User: The target is the lactose phosphotransferase system repressor from Actinomycetes, possibly just one domain of it.

Target sequence: MKSFARHQLILDRVALGDSILIDDLVTATGASPSTVRRDIRELEQSGHVVSLRGGAIRAEERAAELPAAMKSKINRDEKVAIARAAAAMVVEGETIYVDSGTSLTEFMVALPNIAVHVITSNTQVLGMVPRPKVTVTALGGDYLPDIGSVAGTMTDRQLEDLYFDRAFIGVTGIDADAGVTTFDIREANKKRLVQAHSRETVVLADSSKFDVVSLCRSFGLAACTVVSDRHAPVLDAAAAYVVAGS

Starting nanobody, numbered sequentially along the chain: QVQLQESGGGLVQAGGSLRLSCAASGNIRRFPFLGWYRQAPGKERELVASITGAGITNYADSVKGRFTISRDNAKNTVYLQMNSLKPEDTAVYYCAASRGAVADTLVPPRGTYSYWGQGTQVTVSS

Co-folded model of the target and the binder:
Amino acid sequence: MKSFARHQLILDRVALGDSILIDDLVTATGASPSTVRRDIRELEQSGHVVSLRGGAIRAEERAAELPAAMKSKINRDEKVAIARAAAAMVVEGETIYVDSGTSLTEFMVALPNIAVHVITSNTQVLGMVPRPKVTVTALGGDYLPDIGSVAGTMTDRQLEDLYFDRAFIGVTGIDADAGVTTFDIREANKKRLVQAHSRETVVLADSSKFDVVSLCRSFGLAACTVVSDRHAPVLDAAAAYVVAGS
Amino acid sequence: QVQLQESGGGLVQAGGSLRLSCAASGNIRRFPFLGWYRQAPGKERELVASITGAGITNYADSVKGRFTISRDNAKNTVYLQMNSLKPEDTAVYYCAASRGAVADTLVPPRGTYSYWGQGTQVTVSS
């Protein structure tokens, strides 16, 4: 097993639970114990895992956002349902913004073959073949590989001159008071600017994001429609909400 | 907050038509659920038709093919065109709006507050 694939398997296993024994990782990878320990040291040095007593590791609690490949597996059924409900909102002829995040990657999968112009900061979308009637414009800027995003000053400069019929936004958390929150300041600024330049703002948030306050506020819930997998009191603070079907 | 006011009710003979209007005091684009309910004497209020912001519609089986819901966002108005009316369509018709909707069923989720109009009487004589 190549080092990259082995590292990904370790990260996948750590993301599923509170902690995992190194011996279990040896079994799962099929690599030698010395190879797995070296892999763990490399992942620790990069800030992704923490060694625990008893020969276990866990994910770094204060680490950056989980890698996009790992996030795409978490709550996937909910993300697919939310994506379908949000994609059904798109009107032919619109220019829309599609945000970074695994929920928005699922949104692009769900988008029907209609004449729509997509402007996006989601780097996973650039690896997709768009449907024939869908046109895609990629924003430029600082590449954030762990979250599959483009953000920063160059991105903000491009957005200052752009306006959208509808924006589809990802979140780290939503809260009745703090609003739409995200982990990274550059992401938060990008989302704020997009919301201000959009006629309608749609937030895709599965229920794991409810009542979560992350580092940076982007905008209040009263400024958006939230599409989610279930109702909860936090959604009453939004301008509107849609519960995706099963 | 929105205020809803129905109009267009009245007395009509079986087989006739009526068009109900629901004027909203605010922007109806904010509501993922807009719909018409009816309540006949001695019966529970039932959903007749609903429409989303994107124009997706849903109808009760008893009115499919006879009734058409539509919306005019510029006038902030929702319409119910009722054709081929039957005596069993006699009821008070209510316009409703909600800030929440279930995507598949096009109804408000349980516990969601709805704004209601006063109602308009439709009476279909045989």

All structures and effects on binding here are predicted by computation, not measured.

What do the binder substitutions Arg29Tyr and Gly100Ala do in the first round?

Advisor: The pair ranks better and becomes the template. In CDR1, Arg29 has no steady partner, whereas Tyr29 hydrogen-bonds to target Glu94 and Arg166 and rests against Arg166 and Glu200. In CDR3, Gly100 only grazes target Tyr241, while alanine, a methyl group larger, packs against it. Elsewhere, binder Arg99 gains contact with target Ala240 but loses a hydrogen bond to Asp236, and binder Pro109 loses its packing. Either substitution could account for the gain.

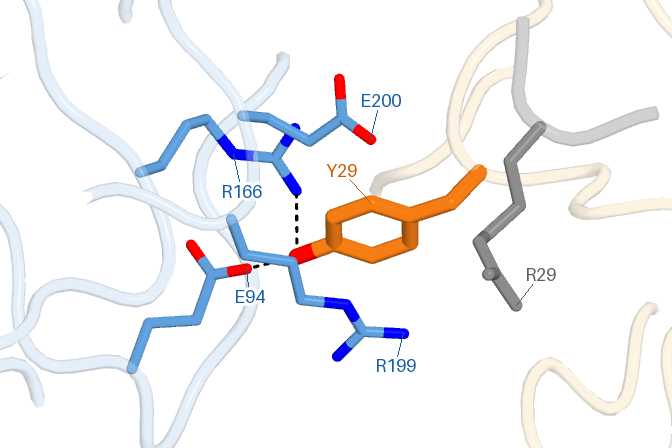
Arg29Tyr, with the old side chain gray, the new one orange, and target Glu94, Arg166, Arg199 and Glu200 blue. Here and below, any dashes link polar atoms that lie close in one sampled model; the description keeps to bonds found in a majority of the models.

User: What about Ala54Trp with Arg99Lys?

Advisor: This design comes out far ahead in the prediction, and both substitutions join the template. In CDR2, Ala54 only brushes the target, but the broad tryptophan ring lies against target Met89 and Val242, plausibly burying hydrophobic surface. Lys99 keeps the main-chain hydrogen bond to target Tyr241 and also bonds to the backbone of Asp236 and Ala238, whose carbonyls suit an ammonium group. Binder Arg30 gains packing against target Glu200. The round does not separate the two contributions.

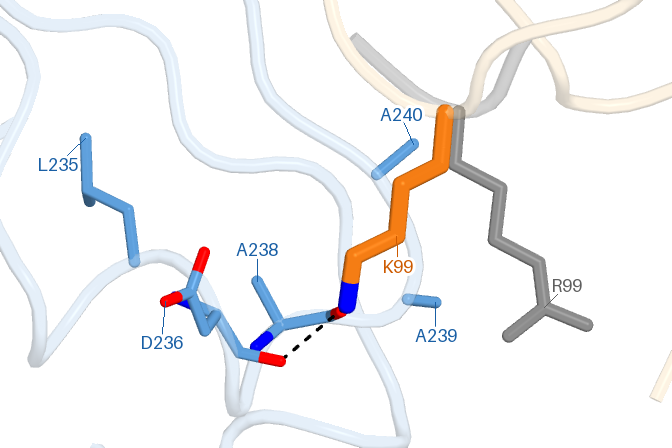
Arg99Lys beside target Leu235, Asp236, Ala238, Ala239 and Ala240.

User: How does Lys99Leu with Ala101Met fare?

Advisor: It ranks far worse, and the binder can no longer be placed reliably. Leucine cannot make lysine's side-chain hydrogen bonds. Binder Ala101 pairs its backbone with target Tyr241 and Val243, like a neighboring strand in a sheet, and a longer side chain might crowd that pairing. Both explanations are inferences from the template.

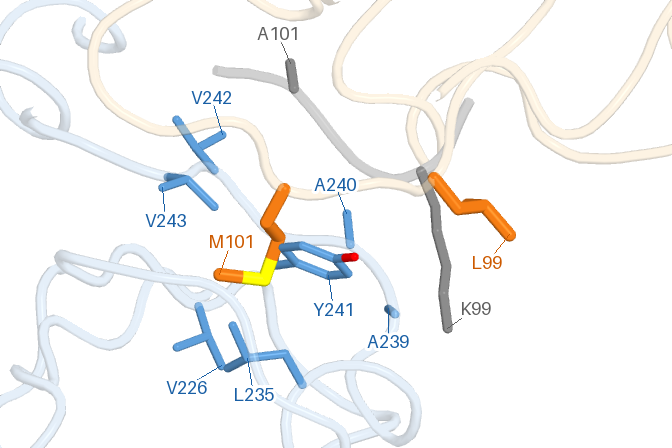
Lys99Leu and Ala101Met laid onto the template's pose, near target Leu235 and Ala239 through Val243.

User: And Arg30Gln with Phe31Tyr, in CDR1?

Advisor: That variant ranks worse. Arg30 forms a salt bridge with target Glu200 and a hydrogen bond to the backbone of Arg199. The shorter, neutral glutamine loses both and merely skims target Ala239 and Ala240. Binder position 31 makes little contact with either ring, so losing the arginine is the likelier cause, though it is not isolated here.

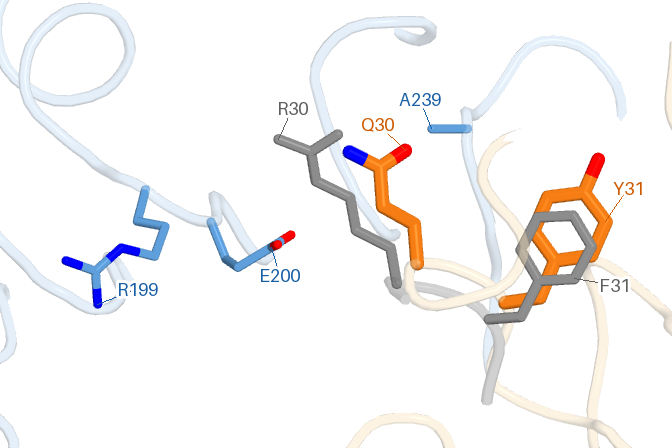
Arg30Gln and Phe31Tyr with target Arg199, Glu200 and Ala239.

User: What happens with Pro32Phe and Ala103Lys?

Advisor: The design falls far behind in the prediction, with no dependable pose. In the template, binder Pro32 sits against target Val242, and binder Ala103 shares a backbone hydrogen bond with target Val243. Both replacements are much larger, so either might obstruct the close approach to this strand.

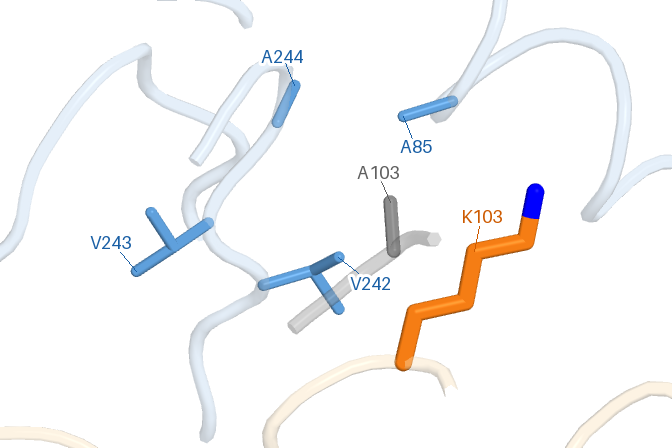
Ala103Lys laid onto the template's pose, near target Ala85, Val242, Val243 and Ala244.

User: What does Thr52Ser do on its own?

Advisor: It ranks worse. Neither threonine nor serine at this CDR2 position touches the target steadily, so the contacts do not explain the result. Threonine's extra methyl group may help shape the loop.

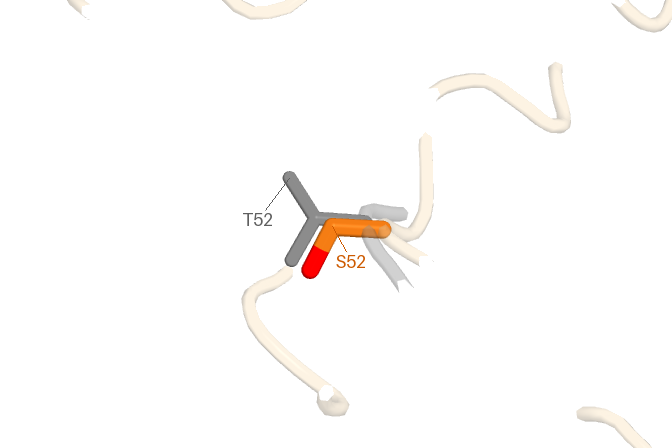
Thr52Ser, with no target residue near enough to draw.

User: And Arg30Tyr?

Advisor: Tyrosine comes out behind in the prediction. It preserves the hydrogen bond to the backbone of target Arg199 and the packing against Glu200, but it cannot form the salt bridge. As the only substitution in this round, it suggests that positive charge matters at binder position 30, which also fits the glutamine result.

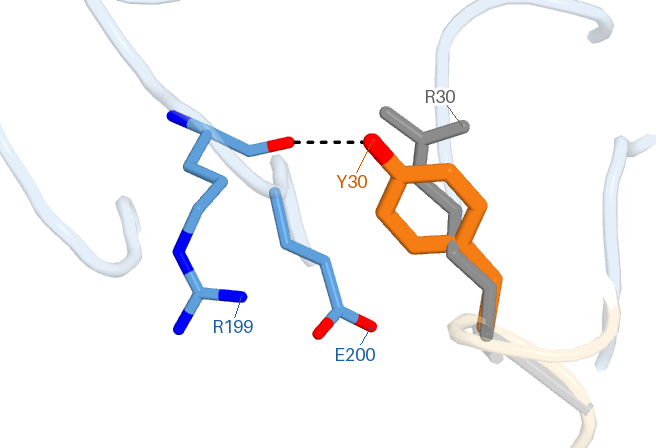
Arg30Tyr beside target Arg199 and Glu200.

User: How does Trp54His compare with the template?

Advisor: It ranks worse. Tryptophan spans target Met89 and Val242, while histidine reaches only Met89. The smaller, more polar ring probably covers this hydrophobic patch less well.

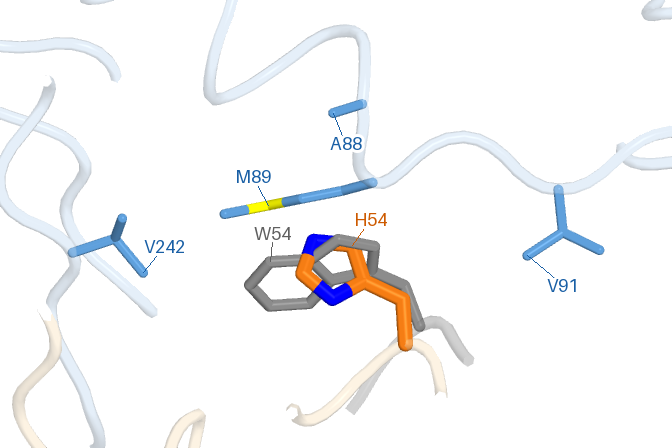
Trp54His with target Ala88, Met89, Val91 and Val242.

User: What about Pro109Thr with Thr112Tyr, in CDR3?

Advisor: Together they rank far worse, leaving the binding pose uncertain. Pro109 only grazes target Val243, and Thr112 only grazes target Tyr241, so lost contacts explain little. Removing a rigid proline or adding a bulky ring might alter how CDR3 folds.

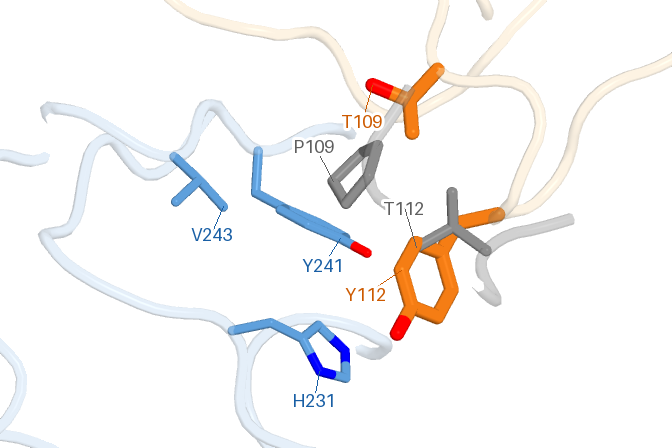
Pro109Thr and Thr112Tyr with target His231, Tyr241 and Val243.

User: What does Asp104Pro do?

Advisor: Proline comes out ahead in the prediction and is carried into the template. Asp104 lightly touches target Gly245 and Ser246, whereas Pro104 has no steady target contact, and binder Trp54 stops packing against target Val242. The contacts therefore do not explain the gain. Proline may stiffen CDR3 just after the segment that pairs with the target, or it may help to remove a negative charge near the end of the target chain.

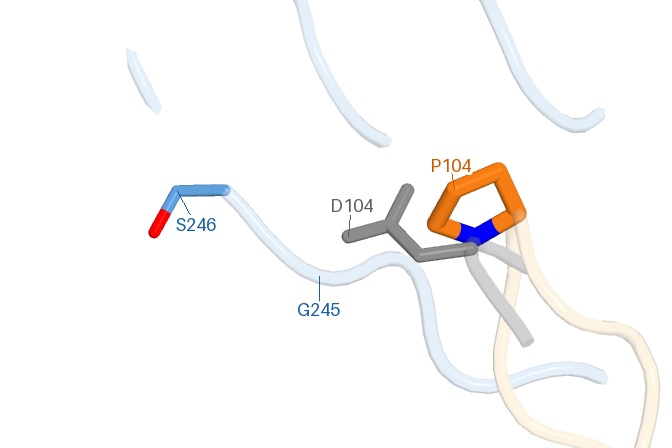
Asp104Pro beside target Gly245 and Ser246.

User: And Ala101Trp?

Advisor: This substitution ranks far worse and yields no trustworthy pose. Ala101 binds target Tyr241 and Val243 through its main chain, which requires the two backbones to lie close together. Tryptophan is probably too large for that arrangement, in line with the earlier variant containing methionine here.

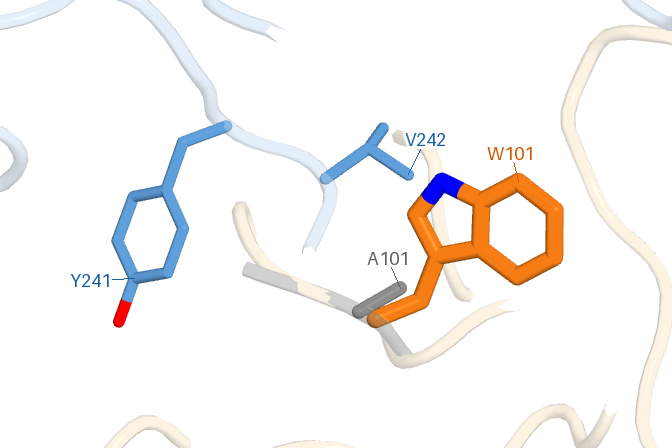
Ala101Trp with target Tyr241 and Val242.

User: What if Trp54Ala and Ala100Gly restore two starting residues?

Advisor: The double reversion ranks worse. Ala54 gives up the packing against target Met89, and Gly100 keeps only a faint touch on target Tyr241. Binder Pro32 loses its contact with target Val242, while binder Lys99 shifts its packing from target Asp236 and Ala240 to Tyr241. New contacts from binder Pro109 to target Tyr241 and from binder Thr112 to target His231 apparently do not compensate. Reduced nonpolar contact at either substituted position could be responsible.

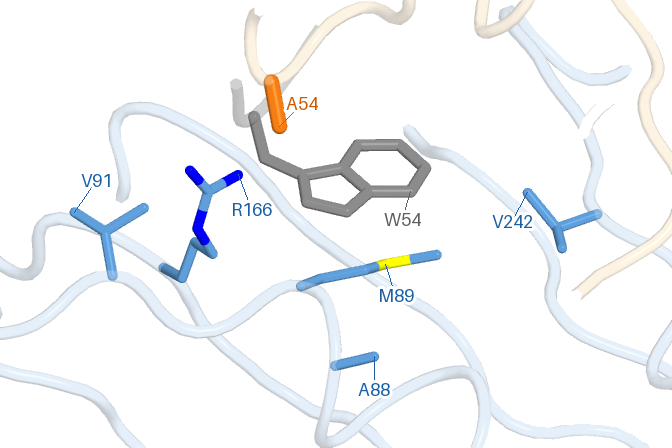
Trp54Ala with target Ala88, Met89, Val91, Arg166 and Val242.

User: How does Trp54Phe with Lys99Leu turn out?

Advisor: It lands far behind in the prediction, without a reliable placement. Phenylalanine remains aromatic, but whether it reaches target Met89 is unknown. Leucine removes the amine that bonds to the backbone of target Asp236 and Ala238. Both variants with Leu99 lose their pose, which casts suspicion on it, although each carries another substitution.

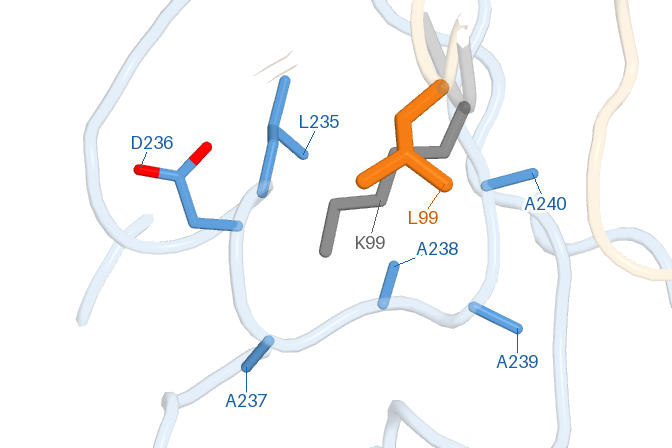
Lys99Leu laid onto the template's pose, near target Leu235 through Ala240.

User: And Ala100Tyr with Ala103Gly?

Advisor: These rank far worse, and no convincing pose emerges. In the template, Ala100 fits against target Tyr241, where a tyrosine may lack room. Binder Ala103 makes backbone hydrogen bonds with target Val243 and Gly245, and glycine's flexibility could loosen that pairing. Either or both may be responsible.

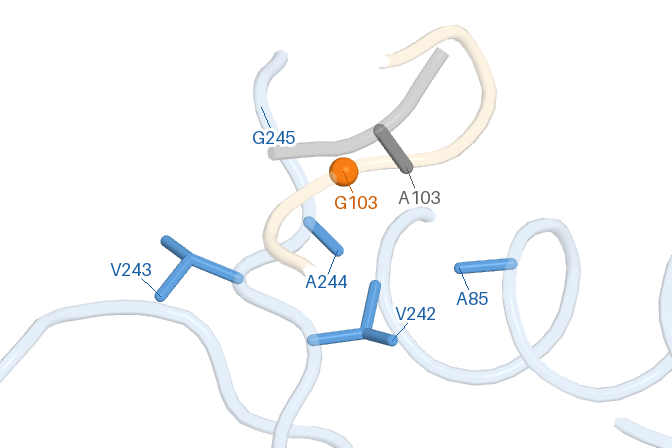
Ala103Gly laid onto the template's pose, near target Ala85 and Val242 through Gly245.

User: What comes of Tyr29Lys with Pro109Ser?

Advisor: The prediction puts it far behind, with its position on the target unresolved. The template's Tyr29 rests against target Glu200, and lysine removes that ring, even though its charge might seem to suit a glutamate. Binder Pro109 has no steady target contact, yet both variants replacing it fare badly. It may support the loop's shape, but neither round tests it alone.

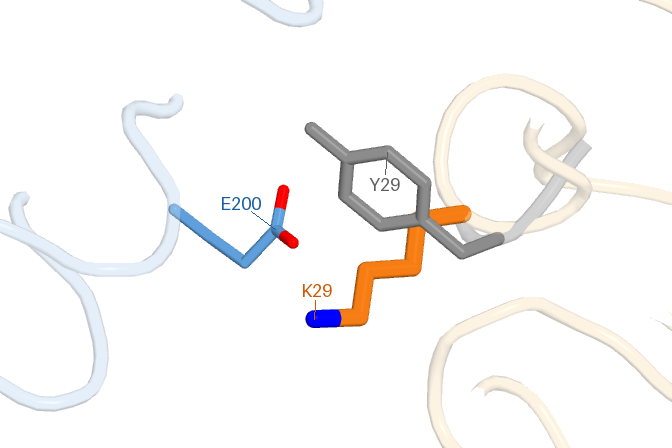
Tyr29Lys laid onto the template's pose, near target Glu200.

User: What about Phe31Tyr with Lys99Arg?

Advisor: The combination ranks far worse. Arg99 keeps the hydrogen bonds to target Asp236, Ala238 and Tyr241 and even adds a salt bridge to Asp236, though it no longer packs against Ala239. Binder Tyr31 has no steady partner. Meanwhile, binder Arg30 loses its salt bridge to target Glu200, binder Pro32 moves from target Val242 to Ala240, and binder Leu106 picks up Val242. A shift in CDR1 may outweigh the new contacts, but the size of the drop is not clearly explained.

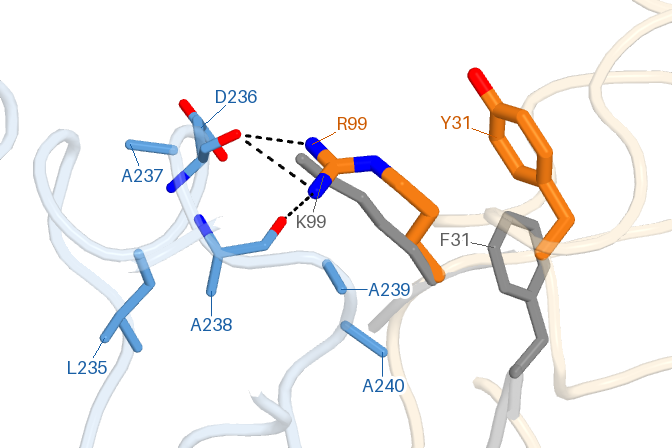
Lys99Arg and Phe31Tyr with target Leu235 through Ala240.

User: Which design is best overall, and what does this target want from a binder?

Advisor: The best is the template carrying Arg29Tyr, Ala54Trp, Arg99Lys, Gly100Ala and Asp104Pro. It ranks far better than the starting nanobody, and its interface is predicted with confidence.

Final sequence: QVQLQESGGGLVQAGGSLRLSCAASGNIYRFPFLGWYRQAPGKERELVASITGWGITNYADSVKGRFTISRDNAKNTVYLQMNSLKPEDTAVYYCAASKAAVAPTLVPPRGTYSYWGQGTQVTVSS

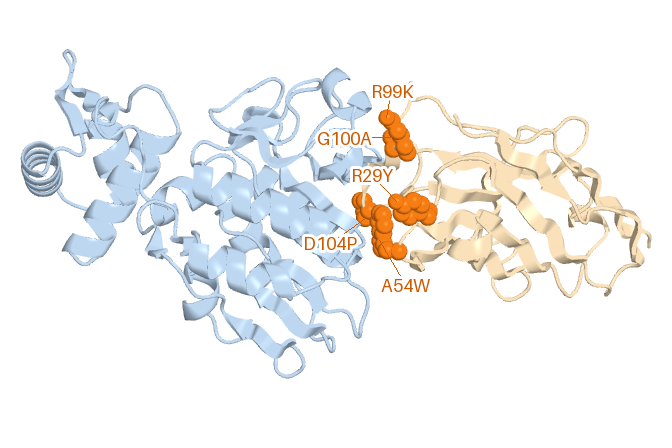
The whole final complex, with the target pale blue, the binder pale orange, and side chains that differ from the start as orange spheres.

The predictions favor a CDR3 that pairs its backbone with the target from Tyr241 to Gly245, using binder positions 99, 101 and 103. Alanine suits positions 100, 101 and 103, lysine at 99 reaches the backbone of target Asp236 and Ala238, and proline is preferred over aspartate at binder position 104.

Around that core, they favor a large hydrophobic ring at binder position 54 against target Met89 and a positive side chain at binder position 30 facing target Glu200. Binder Tyr29 also rests on that glutamate, and binder Pro32 on target Val242.

The predictions argue against bulk at position 101, a neutral residue at 30, histidine at 54 and serine at 52. Less certainly, since the evidence comes from paired substitutions, they also discourage leucine at 99, tyrosine at 31, resizing Ala100 or Ala103, and replacing Pro32 or Pro109.